Substitutions in a minibinder for V-type ATP synthase subunit F

The target is subunit F of an archaeal V-type ATP synthase.

Target sequence: MRVVALGGSSFVAGFRLAGAAGYVVSTPREAFQKIRELQQQPDIGLIIVSEDLSREFRGELNEIRAKKPIPLIYELPPPSAQARRIDYRAILREVLGV

Starting minibinder: MSKKDDDDDLDEDDKRKKRLKKRLKAQLKVLEDVLDDFEKNEDKVEDVGDDTSFPFFKRFLNFLKDMKKAQYDILKEIEDDEDDNDD

Every structure and every effect on binding described here is a computational prediction, not a measurement.

The first round tries L20I+V30M+S53Y, and predicted affinity decreases. Binder I20 still meets target L96, while the longer M30 trades target I70 for M1 and L46, and Y53 settles against target G14. Elsewhere, binder L31 and L64 lose touch with target Y74. That looser fit may be the cost, though no single substitution can be blamed. The starting design remains the current lead.

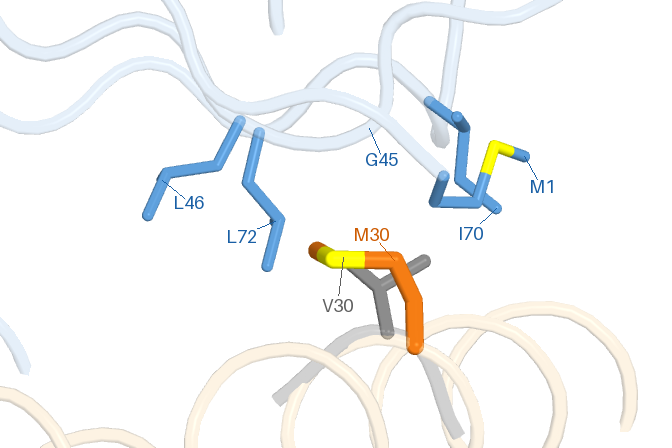
V30M near target M1, G45, L46, I70 and L72, with the old side chain gray, the new one orange and target residues blue. Each close-up shows one of several predicted models, with close polar atoms joined by dashes; a bond that most other predictions lack is treated as absent in the text.

With L31A+V45L+F57Q, the binder is predicted to bind much more weakly, and the set is dropped. Binder L31 lies against target L72 and Y74, whereas alanine only grazes L72. L45 keeps target A18 but loses L17, and Q57 hardly reaches A18, which the phenylalanine covered. All three give up nonpolar contact, a plausible reason for so large a decline.

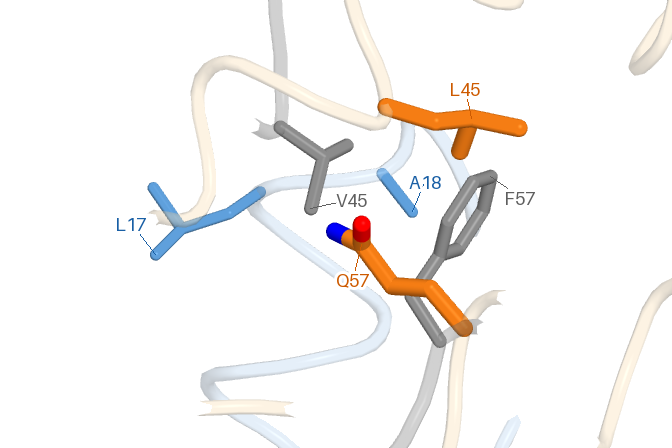
V45L and F57Q beside target L17 and A18.

L20A+R23P+R59L is expected to reduce affinity and is not kept. Binder A20 still touches target L96, but replacing the arginines removes hydrogen bonds to the target backbone, at R65 for binder R23 and at P77 and P78 for binder R59. Proline also lacks the amide hydrogen a helix needs, so it may distort the binder's first helix.

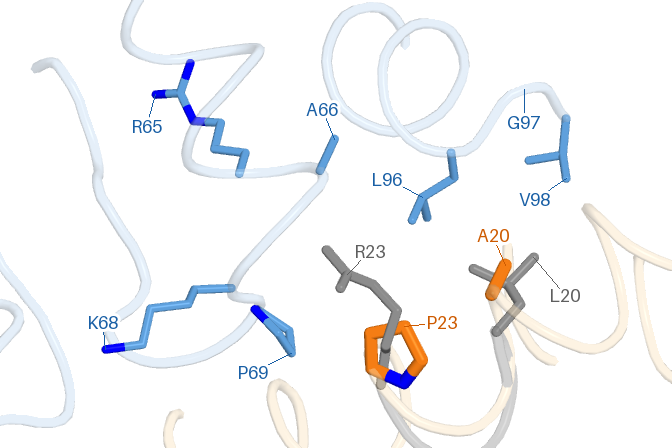
R23P and L20A, with target R65, P69, L96 and their neighbors.

Next comes D66G alone, which is predicted to stabilize the complex. The aspartate, in the binder's second helix, rests against target Y88 and hydrogen-bonds to it. Glycine scarcely touches that ring, and binder A70 now meets Y88 instead of target L92. Perhaps holding a charge beside this greasy patch costs more than the bond repays. This design becomes the current lead.

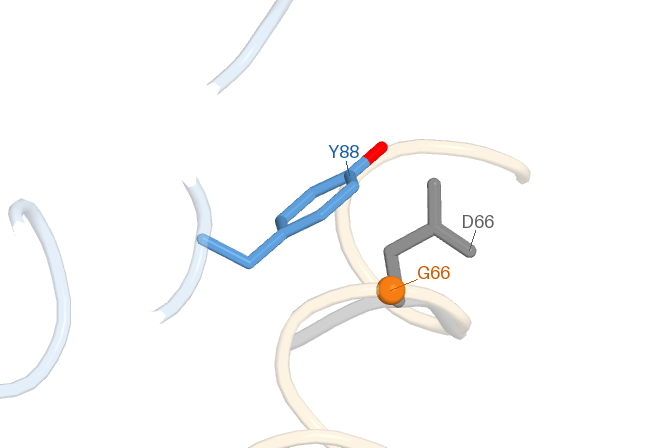
D66G next to target Y88.

For V34I+V45Y+R59Y, predicted affinity decreases sharply. Binder I34 keeps target V3 and L46, Y45 keeps target L17 and A18, and Y59 retains the backbone bond to target P77 while losing the one to P78. Binder R23 and N41 also lose some backbone bonding. The bulkier side chains may crowd the interface, but the contacts do not clearly account for the size of the drop. The lead stands.

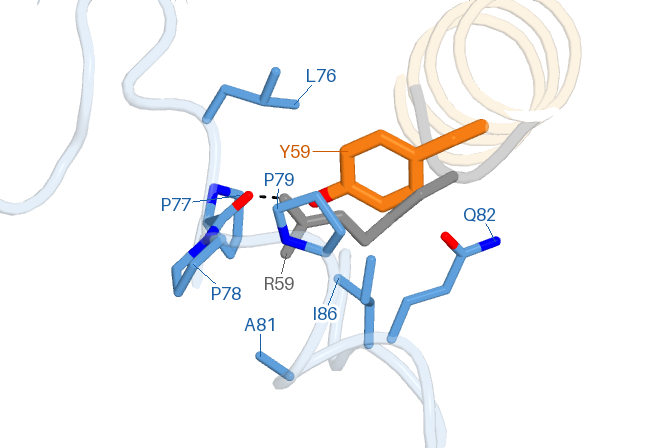
R59Y alongside target L76, P77, P78, P79 and Q82.

Q27L+G66L is predicted to destabilize the complex substantially, so neither is adopted. Binder Q27 hydrogen-bonds to the backbone of target P69 and V95. Leucine occupies much the same space but cannot make those bonds, and nearby binder R23 loses its bonds to target R65 and A66. L66, meanwhile, puts bulk back against target Y88. Either lost polar anchoring or crowding could be responsible.

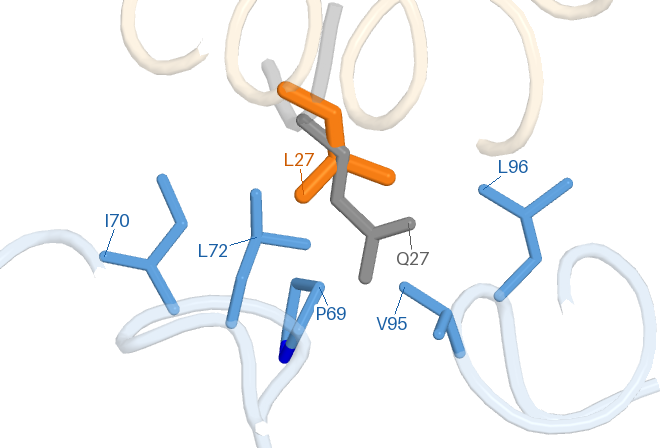
Q27L among target P69, I70, L72, V95 and L96.

The following round, F38Y+A70V+I74V, is expected to enhance affinity. Binder Y38 covers target V3, A18 and A20 just as phenylalanine did. V70 extends beyond target Y88 to R89 and L92, while the smaller V74 gives up R89 and keeps L92. Binder F60 and L64 also gain target L46. Snugger nonpolar packing is a reasonable explanation, and all three substitutions enter the current lead together.

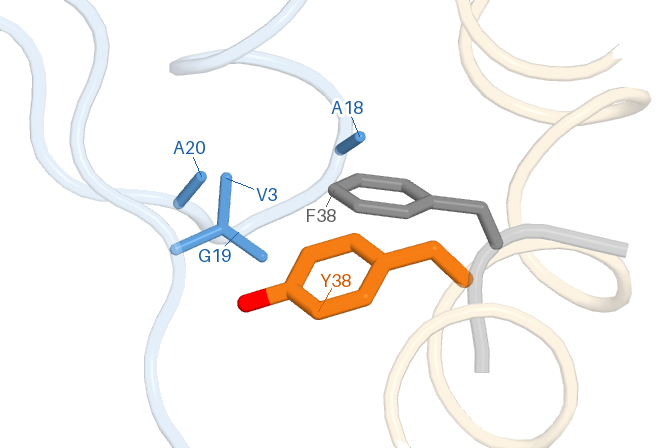
F38Y with target V3, A18, G19 and A20.

L31F+M67L is predicted to weaken binding and is set aside. Binder F31 meets the same target residues as the leucine, L72 and Y74. L67 keeps target Y74, Y88 and I91 but no longer reaches L92, and binder R23 loses its hold on target L96. Flexible methionine may fit this pocket better than branched leucine, although the new ring at 31 could also be the problem.

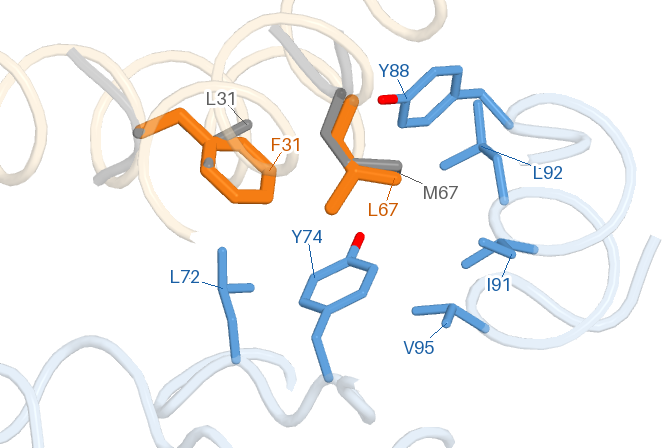
M67L and L31F, with target L72, Y74, Y88, I91, L92 and V95.

With Q27H+N41K, predicted affinity increases. Binder H27 preserves the hydrogen bond to the backbone of target P69 and the contacts with P69 and L72, but not the bond to V95. K41 stays against target A18 without asparagine's backbone bond. The contacts leave the gain unexplained, though histidine does remain a donor where leucine could not. The pair is carried forward as the current lead.

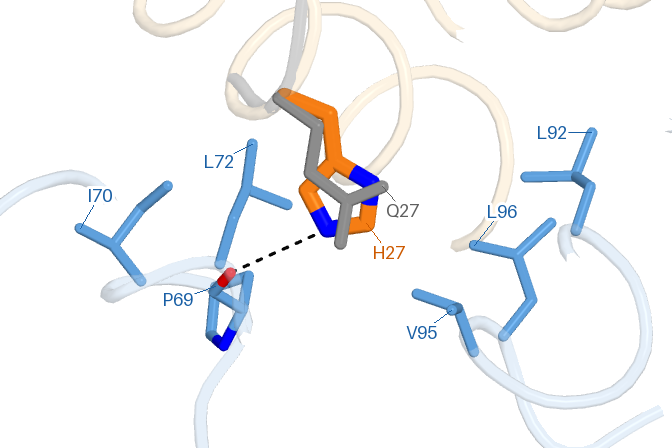
Q27H near target P69, I70, L72, V95 and L96.

T52E leaves predicted affinity essentially unchanged. Threonine and glutamate both lean on target P79 from the binder's second helix. This spot seems open enough to accept a charge without rewarding it, and the lead keeps threonine.

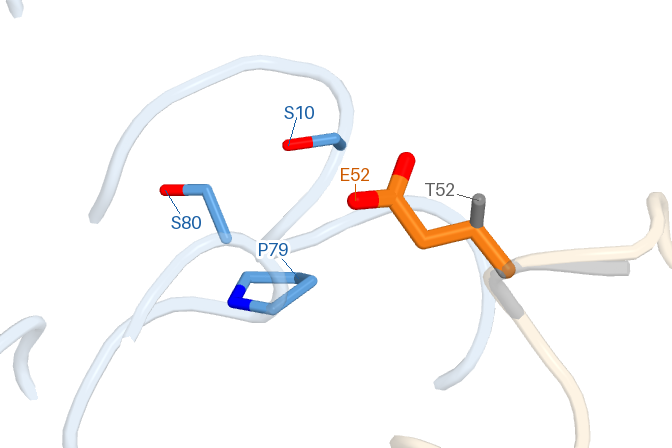
T52E beside target S10, P79 and S80.

D6T+V34A is expected to have little effect on affinity. Binder position 6 lies in a loop with no lasting target contact either way. V34 sits against target V3 and L46, which alanine only brushes, so this contact appears to matter less than its nonpolar setting suggests. Neither substitution is retained.

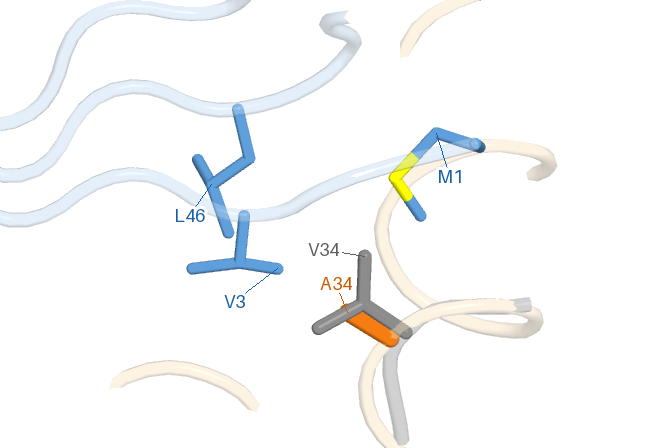
V34A with target M1, V3 and L46.

After Q71N, the complex is predicted to be about as stable as before. Binder Q71 hydrogen-bonds to target Y74 and touches L92, while the shorter asparagine hardly reaches either. Binder R23 gains bonds to the backbone of target A66 and L96, so the Y74 bond is either dispensable or compensated. The lead is unchanged.

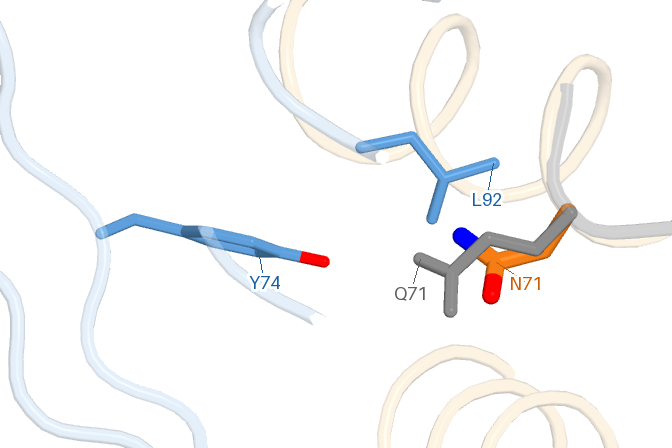
Q71N near target Y74 and L92.

F60R+L64E+V74Y is expected to reduce affinity greatly and is discarded. Binder F60 fills a hydrophobic patch formed by target F15, L46, I48 and L76, of which arginine keeps only F15 and L76. E64 loses leucine's close fit with target L46 and Y74, while Y74 of the binder reaches target L92 and L96. Placing charges against so nonpolar a surface is the likeliest cause.

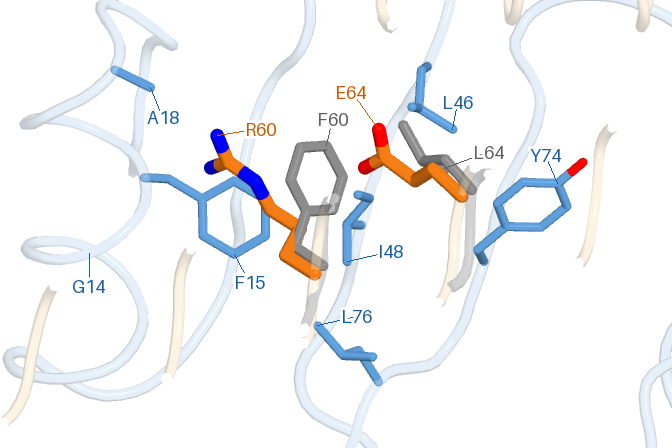
F60R and L64E facing target F15, L46, I48, Y74 and L76.

The F57M+F60V variant is predicted to bind more weakly and is also left behind. Binder M57 shifts from target A18 to G14 and F15. V60, like the arginine before it, loses target L46 and I48, and binder Y38 again slips from target V3 and A20. Both variants suggest that position 60 needs a large hydrophobic side chain, although neither tests it alone.

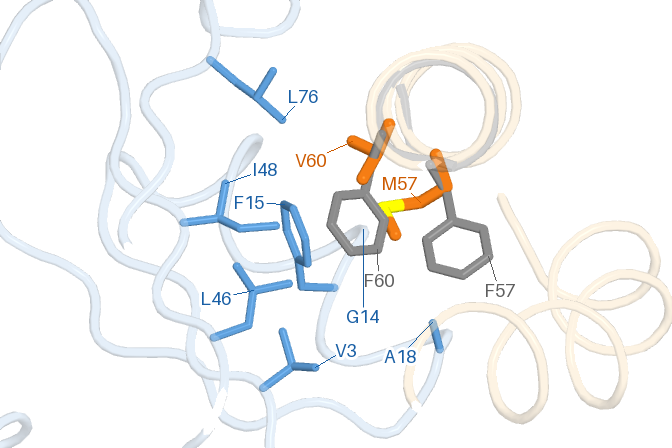
F60V and F57M, with target G14, F15, A18, L46, I48 and L76.

Predicted affinity decreases with R23K+Y38F+F56Y. Binder K23 bonds to the backbone of target L96 instead of R65, and F38 loses target A20. Y56 keeps target F11, F15 and P79 and adds a backbone bond to P77, but binder V34, V48 and T52 all lose contacts. A new hydrogen bond evidently need not improve the whole interface, and the lead stays as it is.

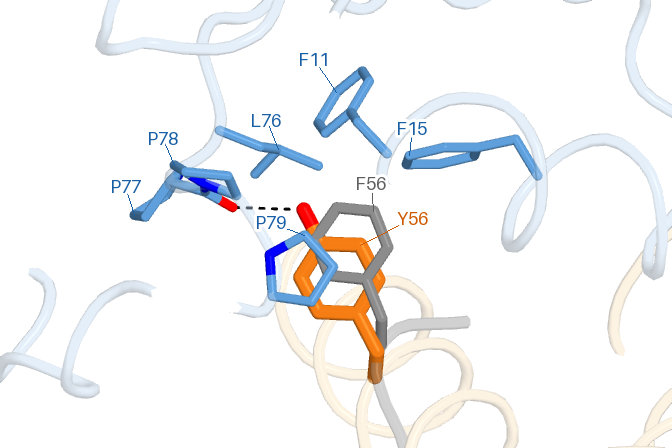
F56Y among target F11, F15, L76, P77, P78 and P79.

V48L+D73E makes no real difference to predicted affinity. Binder L48 meets target L17 as the valine did, and E73 only skims target R89, forming no steady salt bridge. These conservative substitutions appear to offer little that is new, and they are not kept.

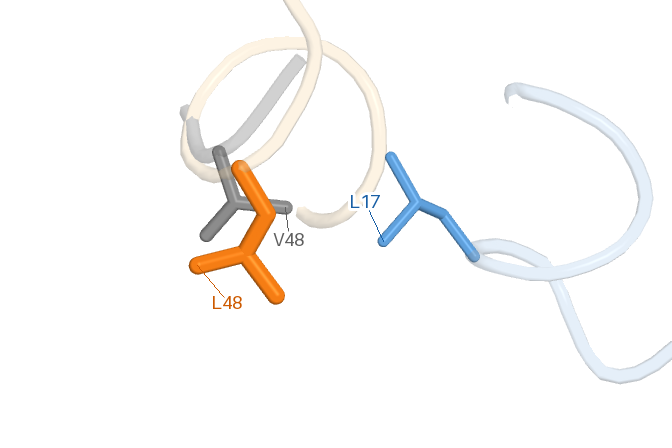
V48L next to target L17.

With D33T+V74S, the binder is predicted to bind about as tightly as the current lead. Binder T33 picks up target M1, where aspartate had no lasting contact, while S74 largely lets go of target L92. The changes may offset each other, or both may be peripheral. The lead carries on without them.

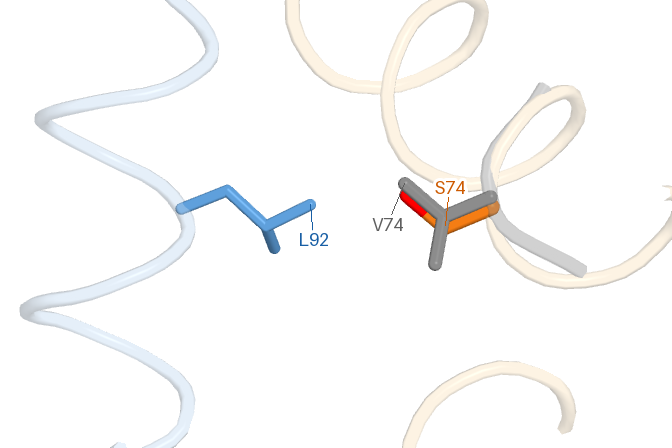
V74S beside target L92.

K4N+D13R+Q71N is expected to leave affinity roughly where it is, and is not adopted. Binder positions 4 and 13 make no steady target contact before or after, which may be why even a charge reversal is tolerated. N71 again gives up the bond to target Y74 as binder R23 gains backbone bonds, echoing the single substitution.

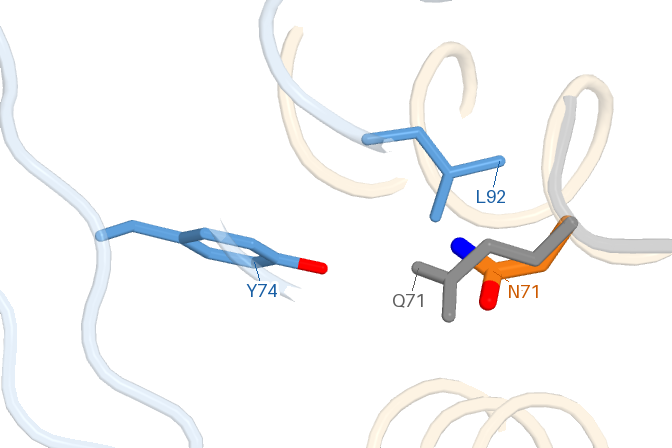
Q71N with target Y74 and L92.

For L20A+R59E, predicted affinity holds about level, and the lead is retained. Binder A20 only grazes target L96, and E59 loses the bonds to the backbone of target P77 and P78. Binder R23 and H27 gain interactions with L96, possibly compensating. Since L20A and the loss of R59 are tolerated here, R23P becomes the likelier culprit in the third round.

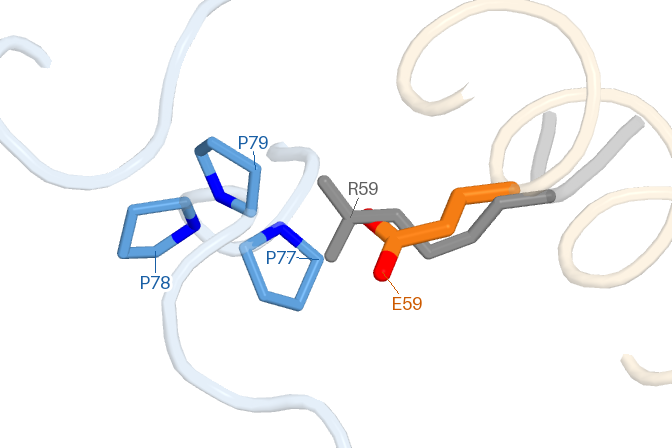
R59E alongside target P77, P78 and P79.

The best design overall carries Q27H+F38Y+N41K+D66G+A70V+I74V. It is predicted to bind far more tightly than the starting minibinder, with a confidently modelled interface.

Final sequence: MSKKDDDDDLDEDDKRKKRLKKRLKAHLKVLEDVLDDYEKKEDKVEDVGDDTSFPFFKRFLNFLKGMKKVQYDVLKEIEDDEDDNDD

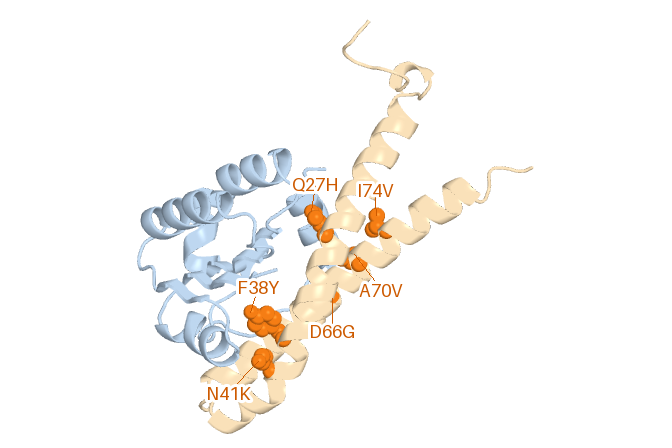
The final complex, with the target pale blue, the binder pale orange and side chains that differ from the start as orange spheres.

For this target, the predictions favor two helices covering a broad hydrophobic surface. On the binder's second helix, that means aromatic F56 and F60 over target F15 and its neighbors, F63 and L64 by target Y74, and M67 reaching toward target L92. On the first helix, binder L31 covers target L72, while Y38 and V45 join F57 around target A18. Hydrogen-bond donors appear to suit binder positions 23 and 27, where arginine and histidine meet the backbone of target R65 and P69.

Next to target Y88, the predictions favor glycine at binder position 66, the only gain traced to a single substitution, and valine at 70 as part of a group. Binder positions 52, 71 and 74 look tolerant, as do alanine at 34 and glutamate at 59. Judging from combined substitutions, the things to avoid are charges at 60 and 64, smaller side chains at 31, 57 and 60, proline at 23, leucine at 27 or 66, and extra bulk at 45.